The target is a bacterial DUF2087 domain-containing protein.

Target sequence: MSELIDEFDGILRWPKKRSDKEIVVQWLSTKFDFDKKYSESEVNEIINQHHSFADIALLRRELISRKYMLRKDDGSQYWKIDQ

Starting antibody Fv, numbered sequentially along each chain: VH: EVQLVQSGAEVKKPGASVKVSCKASGYTFTDHGIYWVRQAPGQGLEWIGEIYPKSGISNFNEKFKSRATLTVDTSTSTAYLELSSLRSEDTAVYYCARLYKRAYWGQGTLVTVSS VL: DIQMTQSPSSLSASVGDRVTITCKASQNINFFLAWFQQKPGKAPKGLIRSASTLDSGVPSRFSGSGSGTDFTLTISSLQPEDFATYYCQQSFSYPLTFGQGTKVEIK

The predicted pose of the binder on its target:
Amino acid sequence: MSELIDEFDGILRWPKKRSDKEIVVQWLSTKFDFDKKYSESEVNEIINQHHSFADIALLRRELISRKYMLRKDDGSQYWKIDQ
Amino acid sequence: EVQLVQSGAEVKKPGASVKVSCKASGYTFTDHGIYWVRQAPGQGLEWIGEIYPKSGISNFNEKFKSRATLTVDTSTSTAYLELSSLRSEDTAVYYCARLYKRAYWGQGTLVTVSS
Amino acid sequence: DIQMTQSPSSLSASVGDRVTITCKASQNINFFLAWFQQKPGKAPKGLIRSASTLDSGVPSRFSGSGSGTDFTLTISSLQPEDFATYYCQQSFSYPLTFGQGTKVEIK
């Protein structure tokens, strides 16, 4: 567990195990506020500060596909959901 | 190498505002968030909020959300905390910190609120 | 909000003693727990992150353990420079919260 996430440096690598992928993406979702709307660049900044392997697009896609966040089709606005 | 240098002590009256600065050096300022924490005399630590320097996005402890503003000036590598509608219970040492990799803290800024 | 409760609030110890401080979270925070040391008149200093990972430059007499809700900071052989107040802090969810502190004093 601690070899995957440092609480201040973020996700250290993209894990192979499916259950570990769920853990790291769920943890990343906690860095977003339910009451805010984000631009893609704002989402990217938050993701960038919470991982260390330089793959923002992967993590952004995972937040959407796992239903932690939604976005407009054109990517102009992101928001967190509780489902 | 990494340094966070804060502005000097302040004395304020109730109802006033204070703005504390935190100048960063020794790293690329826009790469890492800045945390703000305070400590009332003889008390523990209390998280105020954080700011992401590139976008200016801030997260706040709900306790401070209506009165606190976090900003940055990327041209001077400086973060700011402004706290308005001051009360005597806001008397505290205010710290900025960068916690990425290794924790670095500013030296603290004493804000005294008295009538 | 996640409440962090430290035990004890203070303790007296001699140089060379083994010191143990506990921190309990009001809910599961996995391993997202840091320890900070603070001396009077000084800013806090990071000791441990991720429950058990020593910050750079921190002596090996400091160790952390635990996960979930129960965490421990241990100083294996207390040194004169270790007399300070110690704080745990969770970073699992906002707002970030600290324990109330444990003061380690000279016996």

All structures and outcomes below are computed, and none has been tested by experiment.

Step 1 makes heavy S55R + light S91H in the starting design. Both serines form hydrogen bonds to target glutamates, heavy S55 to E45 and light S91 to E7. Predicted affinity is lower, and the starting design remains the current lead. The variant has no reliable pose to inspect. Either larger side chain might crowd a site that suits serine, but their effects cannot be separated.

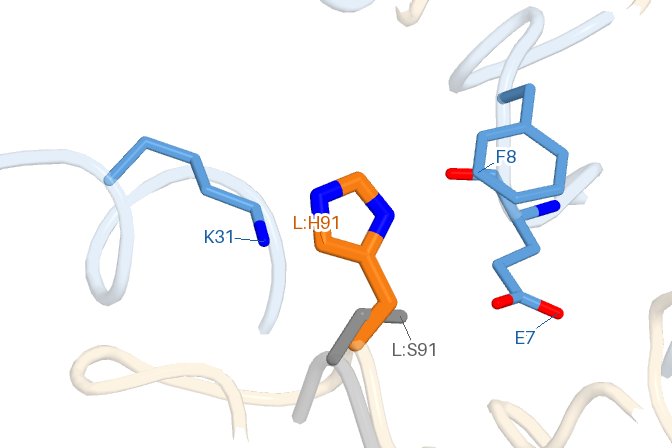
Light S91H near target E7, F8 and K31, with the old side chain gray, the new one orange and target residues blue. Each close-up shows one of several predicted models, with close polar atoms joined by dashes; only those that persist from model to model count as bonds in the text.

Step 2 tries heavy Y52F + light F32H. Heavy Y52 lies against target E45, I46, Q49 and H50, and light F32 against target I5, E7 and W27. The calculation disfavors the pair and cannot place the antibody with confidence. One possible cause is that histidine, being smaller and more polar than phenylalanine, covers the target's isoleucine and tryptophan less well, although the missing hydroxyl at heavy 52 could also matter.

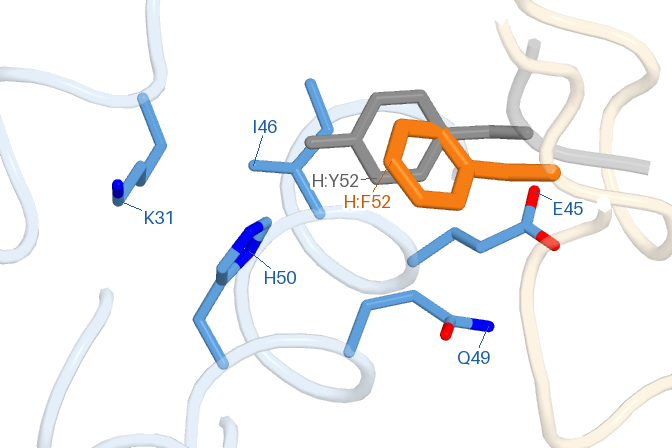
Heavy Y52F with target K31, E45, I46, Q49 and H50.

Step 3 tests light S91Y alone, replacing the CDR-L3 serine that hydrogen-bonds to target E7. This variant is predicted to bind more weakly. The tyrosine reaches target D6, E7 and W27, and some new contacts form nearby. However, light F31 loses target I5, while light F32 and L33 lose target E7. The ring seems to find room at the expense of CDR-L1.

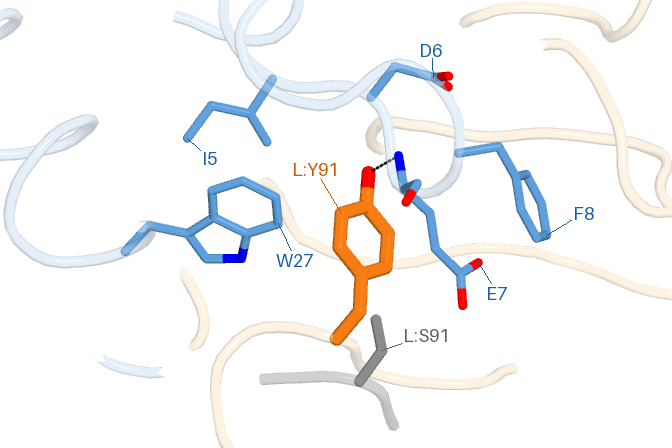
Light S91Y among target I5, D6, E7, F8 and W27.

In step 4, heavy Y100R replaces a CDR-H3 tyrosine that rests on target D9. Predicted affinity is higher, and the variant becomes the current lead. The arginine lies along target Q49 and hydrogen-bonds to the backbone of target N48, Q49 and H51. The gain probably reflects its long reach and its guanidinium group, which can donate to several carbonyls at a helix end.

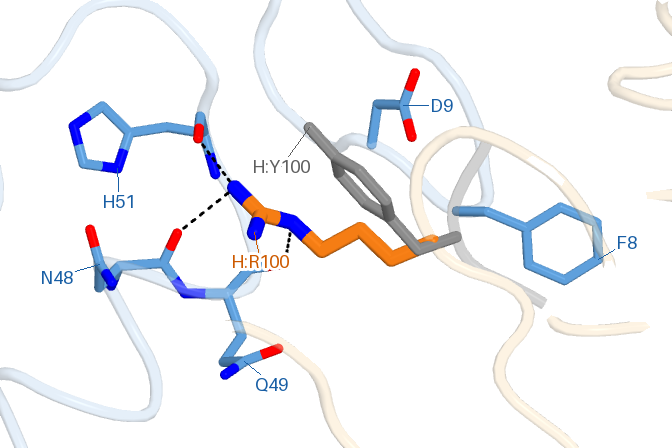
Heavy Y100R with target F8, D9, N48, Q49 and H51.

Step 5 combines heavy G33H + heavy N59Y + light S93L. Heavy G33 has a backbone hydrogen bond to target Q49, heavy N59 only grazes target K36, and light S93 has no lasting contact. The combination is favored by the calculation and is carried forward.

Heavy Y59 now lies against target K31 and H50 and bonds to the K31 backbone, light L93 meets target T30, and heavy H33 makes only glancing contacts. The pose also shifts, bringing heavy Y35 onto target F8 and drawing heavy Y52 away from target E45, I46 and H50. Filling underused positions with larger side chains plausibly helps, but no single mutation can take the credit.

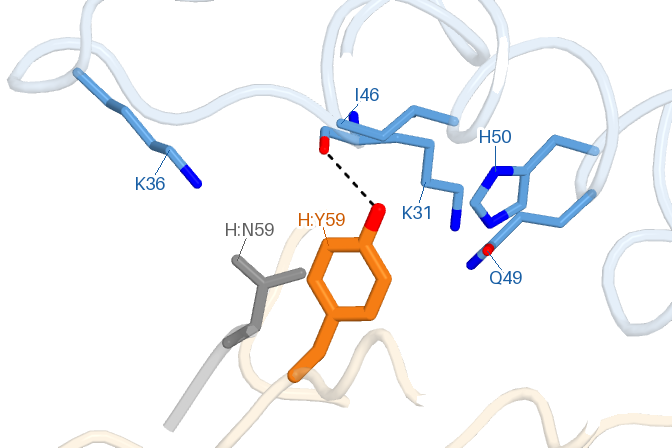
Heavy N59Y with target K31, K36, I46, Q49 and H50.

Step 6 introduces heavy S55G + heavy L99D + light S50T. In the current lead, heavy S55 hydrogen-bonds to target Q49, heavy L99 packs against target F8, and light S50 hydrogen-bonds to target E7. The set is predicted to be strongly deleterious and yields no dependable pose. Aspartate is a likely suspect, since it replaces a hydrophobic partner of F8 with a negative charge near the target's acidic loop. The other mutations may also disturb hydrogen bonds.

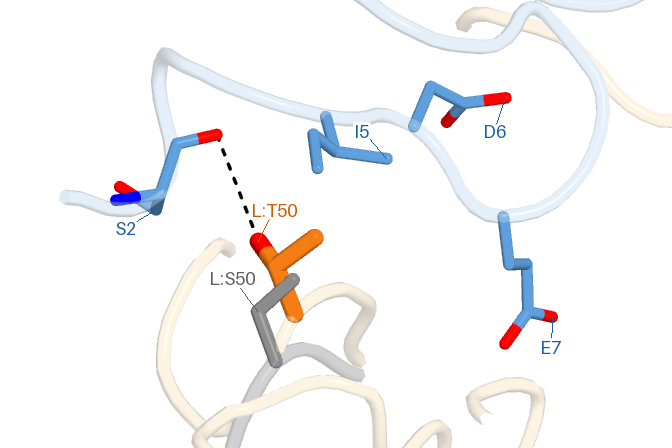
Light S50T beside target S2, I5, D6 and E7.

Step 7 pairs heavy H33E + light L33K. Both existing residues are at the margin of contact, the histidine with target F8, Q49 and H50 and the leucine with target E7. The pair is predicted to be neutral, so the current lead stands. Heavy E33 bonds to target Q49 and light K33 to target E7, each through its own backbone, and neither forms a salt bridge. The pose moves again, restoring contacts of heavy Y52 while heavy Y35 leaves target F8. The gains and losses appear to cancel.

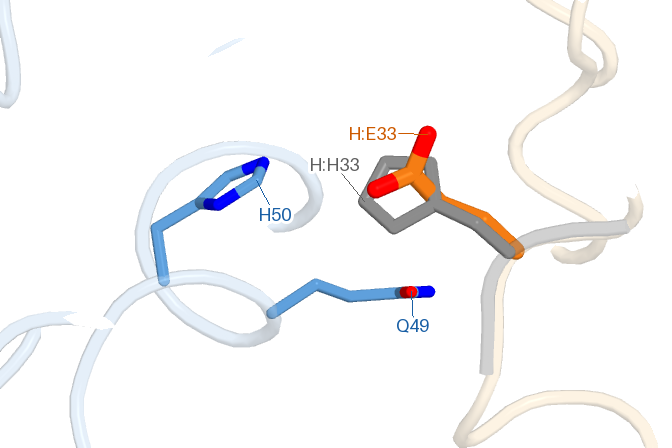
Heavy H33E near target Q49 and H50, with the old binder laid onto the new pose.

Step 8 makes heavy D31E + heavy R100Y. Heavy D31 has no persistent contact, while heavy R100, in the present pose, forms a salt bridge with target D9. The variant is predicted to bind more tightly and takes over as the current lead.

The restored tyrosine rests on target D6 and D9. Heavy E31 merely brushes D9, but heavy H32 and H33 gain hydrogen bonds to it. Arginine had already traded the contacts of step 4 for this aspartate, and removing it may free D9 for CDR-H1, though the glutamate could contribute too. The preferred residue at heavy 100 seems to depend on its surroundings.

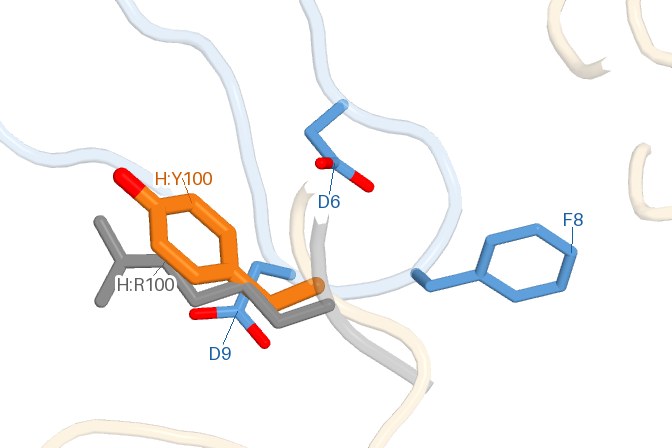
Heavy R100Y with target D6, F8 and D9.

Step 9, heavy Y100F, removes the hydroxyl from the ring lying on target D6 and D9. Predicted affinity is essentially unchanged, and tyrosine is kept. Phenylalanine makes the same contacts, which suggests that the ring does the work here.

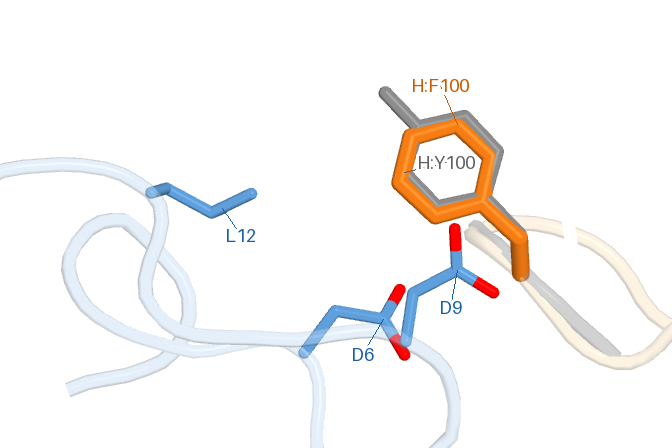
Heavy Y100F near target D6, D9 and L12.

Step 10 tries heavy H32D + light A34I + light S91Y. Heavy H32 hydrogen-bonds to target D9, light A34 touches target F8, and light S91 sits against target E7 and F8. Predicted affinity is far lower, and no trustworthy pose emerges. An aspartate facing D9 would be expected to repel it, and the bulkier light-chain residues may overfill the space around F8. Only light S91Y has been tested alone, when it was disfavored in the starting design.

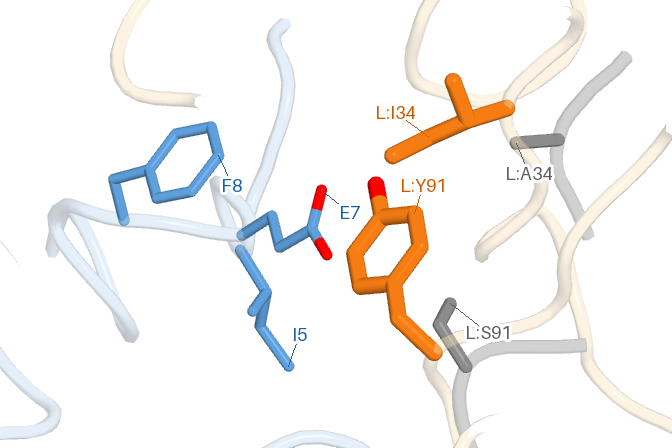
Light S91Y and light A34I around target I5, E7 and F8.

Step 11 is light R49S + light Y94E. Light R49, a framework residue, forms a salt bridge with target D6 and packs against target F8. Light Y94 lies along target K31 and hydrogen-bonds to it. The pair is disfavored by the calculation. The serine scarcely reaches target E7, and the glutamate makes only faint contact with K31 despite their opposite charges. Both shorter side chains give up packing and a polar interaction, a loss that new hydrogen bonds elsewhere apparently cannot offset.

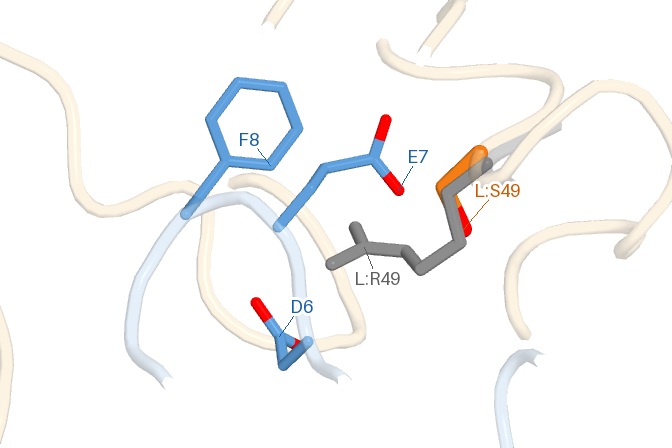
Light R49S with target D6, E7 and F8.

Step 12 makes heavy S55N + light N30H. Heavy S55 touches target E45 and hydrogen-bonds to target Q49, and light N30 hydrogen-bonds to target Q26. The pair is predicted to be beneficial and becomes the current lead. Heavy N55 bonds to both E45 and Q49, as an amide with donor and acceptor groups can. Light H30 keeps the Q26 bond and adds packing on target I23, while light S91 and F92 engage target W27. Each mutation preserves an interaction and extends it, so either or both may account for the gain.

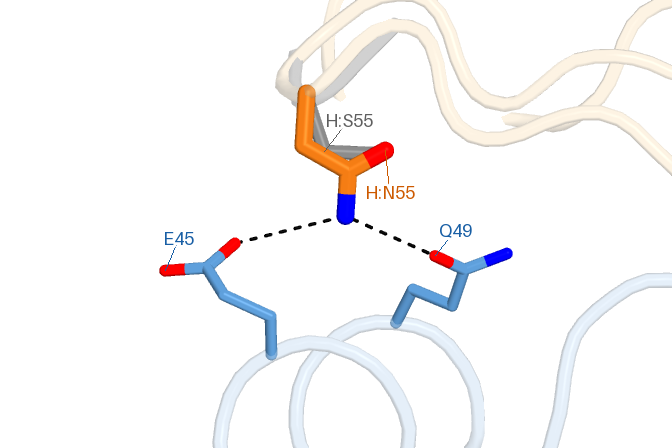
Heavy S55N with target E45 and Q49.

Step 13 tests heavy E31D + heavy H33R + heavy Y59N. Heavy E31 is barely in contact with target D9, heavy H33 now hydrogen-bonds to target D9 and Q49, and heavy Y59 covers target K31 and H50. The variant is predicted to bind much more weakly. Heavy D31 remains marginal and heavy R33 still finds target D9, Q49 and H50, but heavy N59 has no stable contact. Light Y94 also loses its bond to K31, and heavy H32 its packing on D9. Removal of the tyrosine is a plausible cause, though it is not isolated.

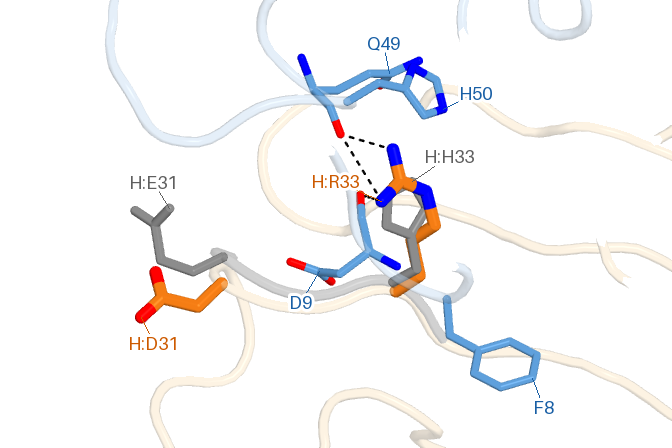
Heavy H33R and heavy E31D with target F8, D9, Q49 and H50.

Step 14 replaces two tyrosines with heavy Y59W + heavy Y100M. The first packs against target K31 and H50, the second against target D6 and D9. The calculation strongly disfavors the result. Tryptophan keeps H50 and the bond to the K31 backbone but no longer packs on that lysine. Methionine contacts target F8 and D9 and leaves D6, while heavy H32 and H33 lose interactions with D9. The ring at heavy 100 may help hold this aspartate against CDR-H1.

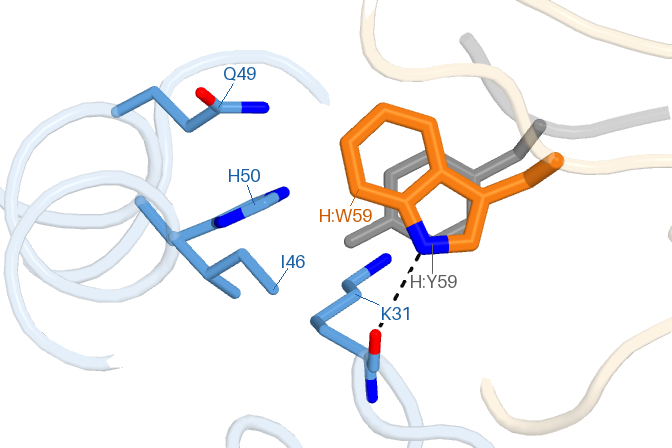
Heavy Y59W with target K31, I46, Q49 and H50.

Step 15 tries heavy Y35N + heavy Y100M. Heavy Y35 packs against target F8 and hydrogen-bonds to its backbone, and heavy Y100 rests on target D6 and D9. Predicted affinity is again much lower. The asparagine loses hold of F8, the methionine touches only D9, and heavy H32 no longer packs on D9. The similarity to step 14 casts suspicion on methionine, but it has never been tested alone, and the loss at F8 could be costly in itself.

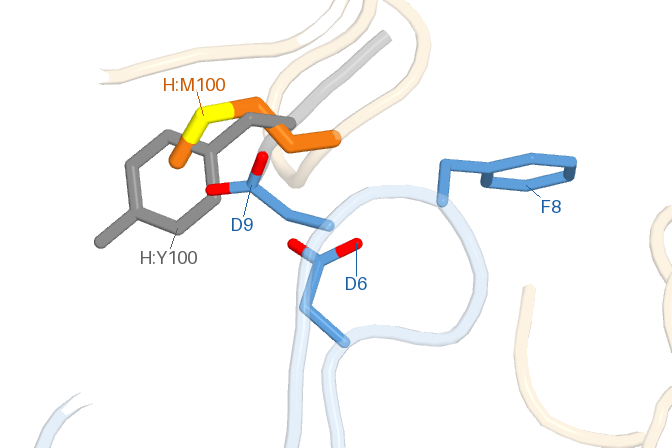
Heavy Y100M near target D6, F8 and D9.

Step 16, light H30Y, replaces the histidine that touches target I23 and hydrogen-bonds to target Q26. The mutation is predicted to be neutral and is not kept. Tyrosine preserves both interactions and adds packing on Q26, so either polar ring appears adequate.

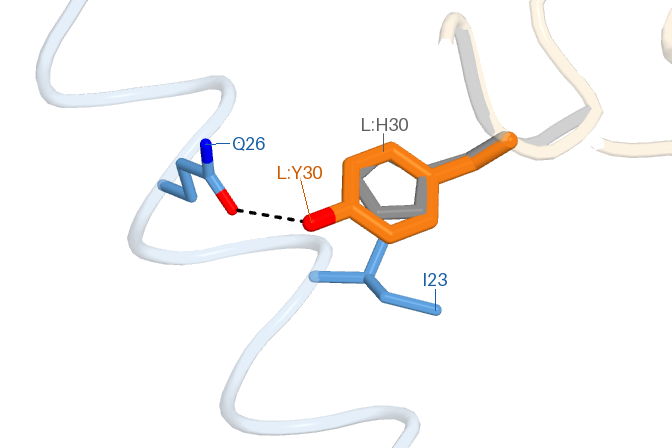
Light H30Y with target I23 and Q26.

The best design overall is the one from step 12, with a confidently modelled interface and much higher predicted affinity than the start. It carries heavy D31E + G33H + S55N + N59Y and light N30H + S93L.

Final sequence: VH: EVQLVQSGAEVKKPGASVKVSCKASGYTFTEHHIYWVRQAPGQGLEWIGEIYPKNGISYFNEKFKSRATLTVDTSTSTAYLELSSLRSEDTAVYYCARLYKRAYWGQGTLVTVSS VL: DIQMTQSPSSLSASVGDRVTITCKASQNIHFFLAWFQQKPGKAPKGLIRSASTLDSGVPSRFSGSGSGTDFTLTISSLQPEDFATYYCQQSFLYPLTFGQGTKVEIK

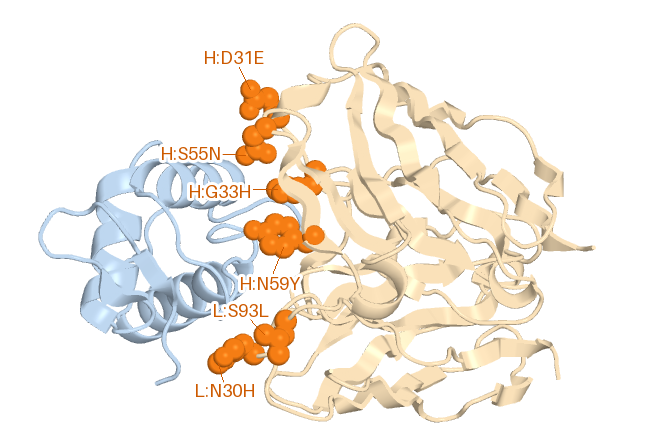
The final complex, with the target pale blue, the binder pale orange and side chains that differ from the start as orange spheres.

The predictions favor a binder that closely surrounds the target's loop from D6 to D9. Target F8 is enclosed by aromatic and aliphatic side chains, including heavy Y35, heavy L99 and light A34. The acidic residues around it are met by hydrogen-bond donors: light R49 for D6, light S50 for E7, and heavy H32 and H33 for D9. In the final setting, heavy 100 is best served by an aromatic ring, either tyrosine or phenylalanine.

On the target's helices, the favored designs place tyrosines at heavy 59 and light 94 against K31, leucine at light 93 against T30, and phenylalanines at light 32 and 92 against W27. An amide at heavy 55 suits target E45 and Q49, and a polar ring at light 30 suits target I23 and Q26.

The calculations argue against bulk at light 91, aspartates at heavy 32 or 99, shortening light R49 and Y94, and giving up the rings at heavy 35, 59 or 100. Most of these cautions come from combined mutations, so they are less certain for any one position.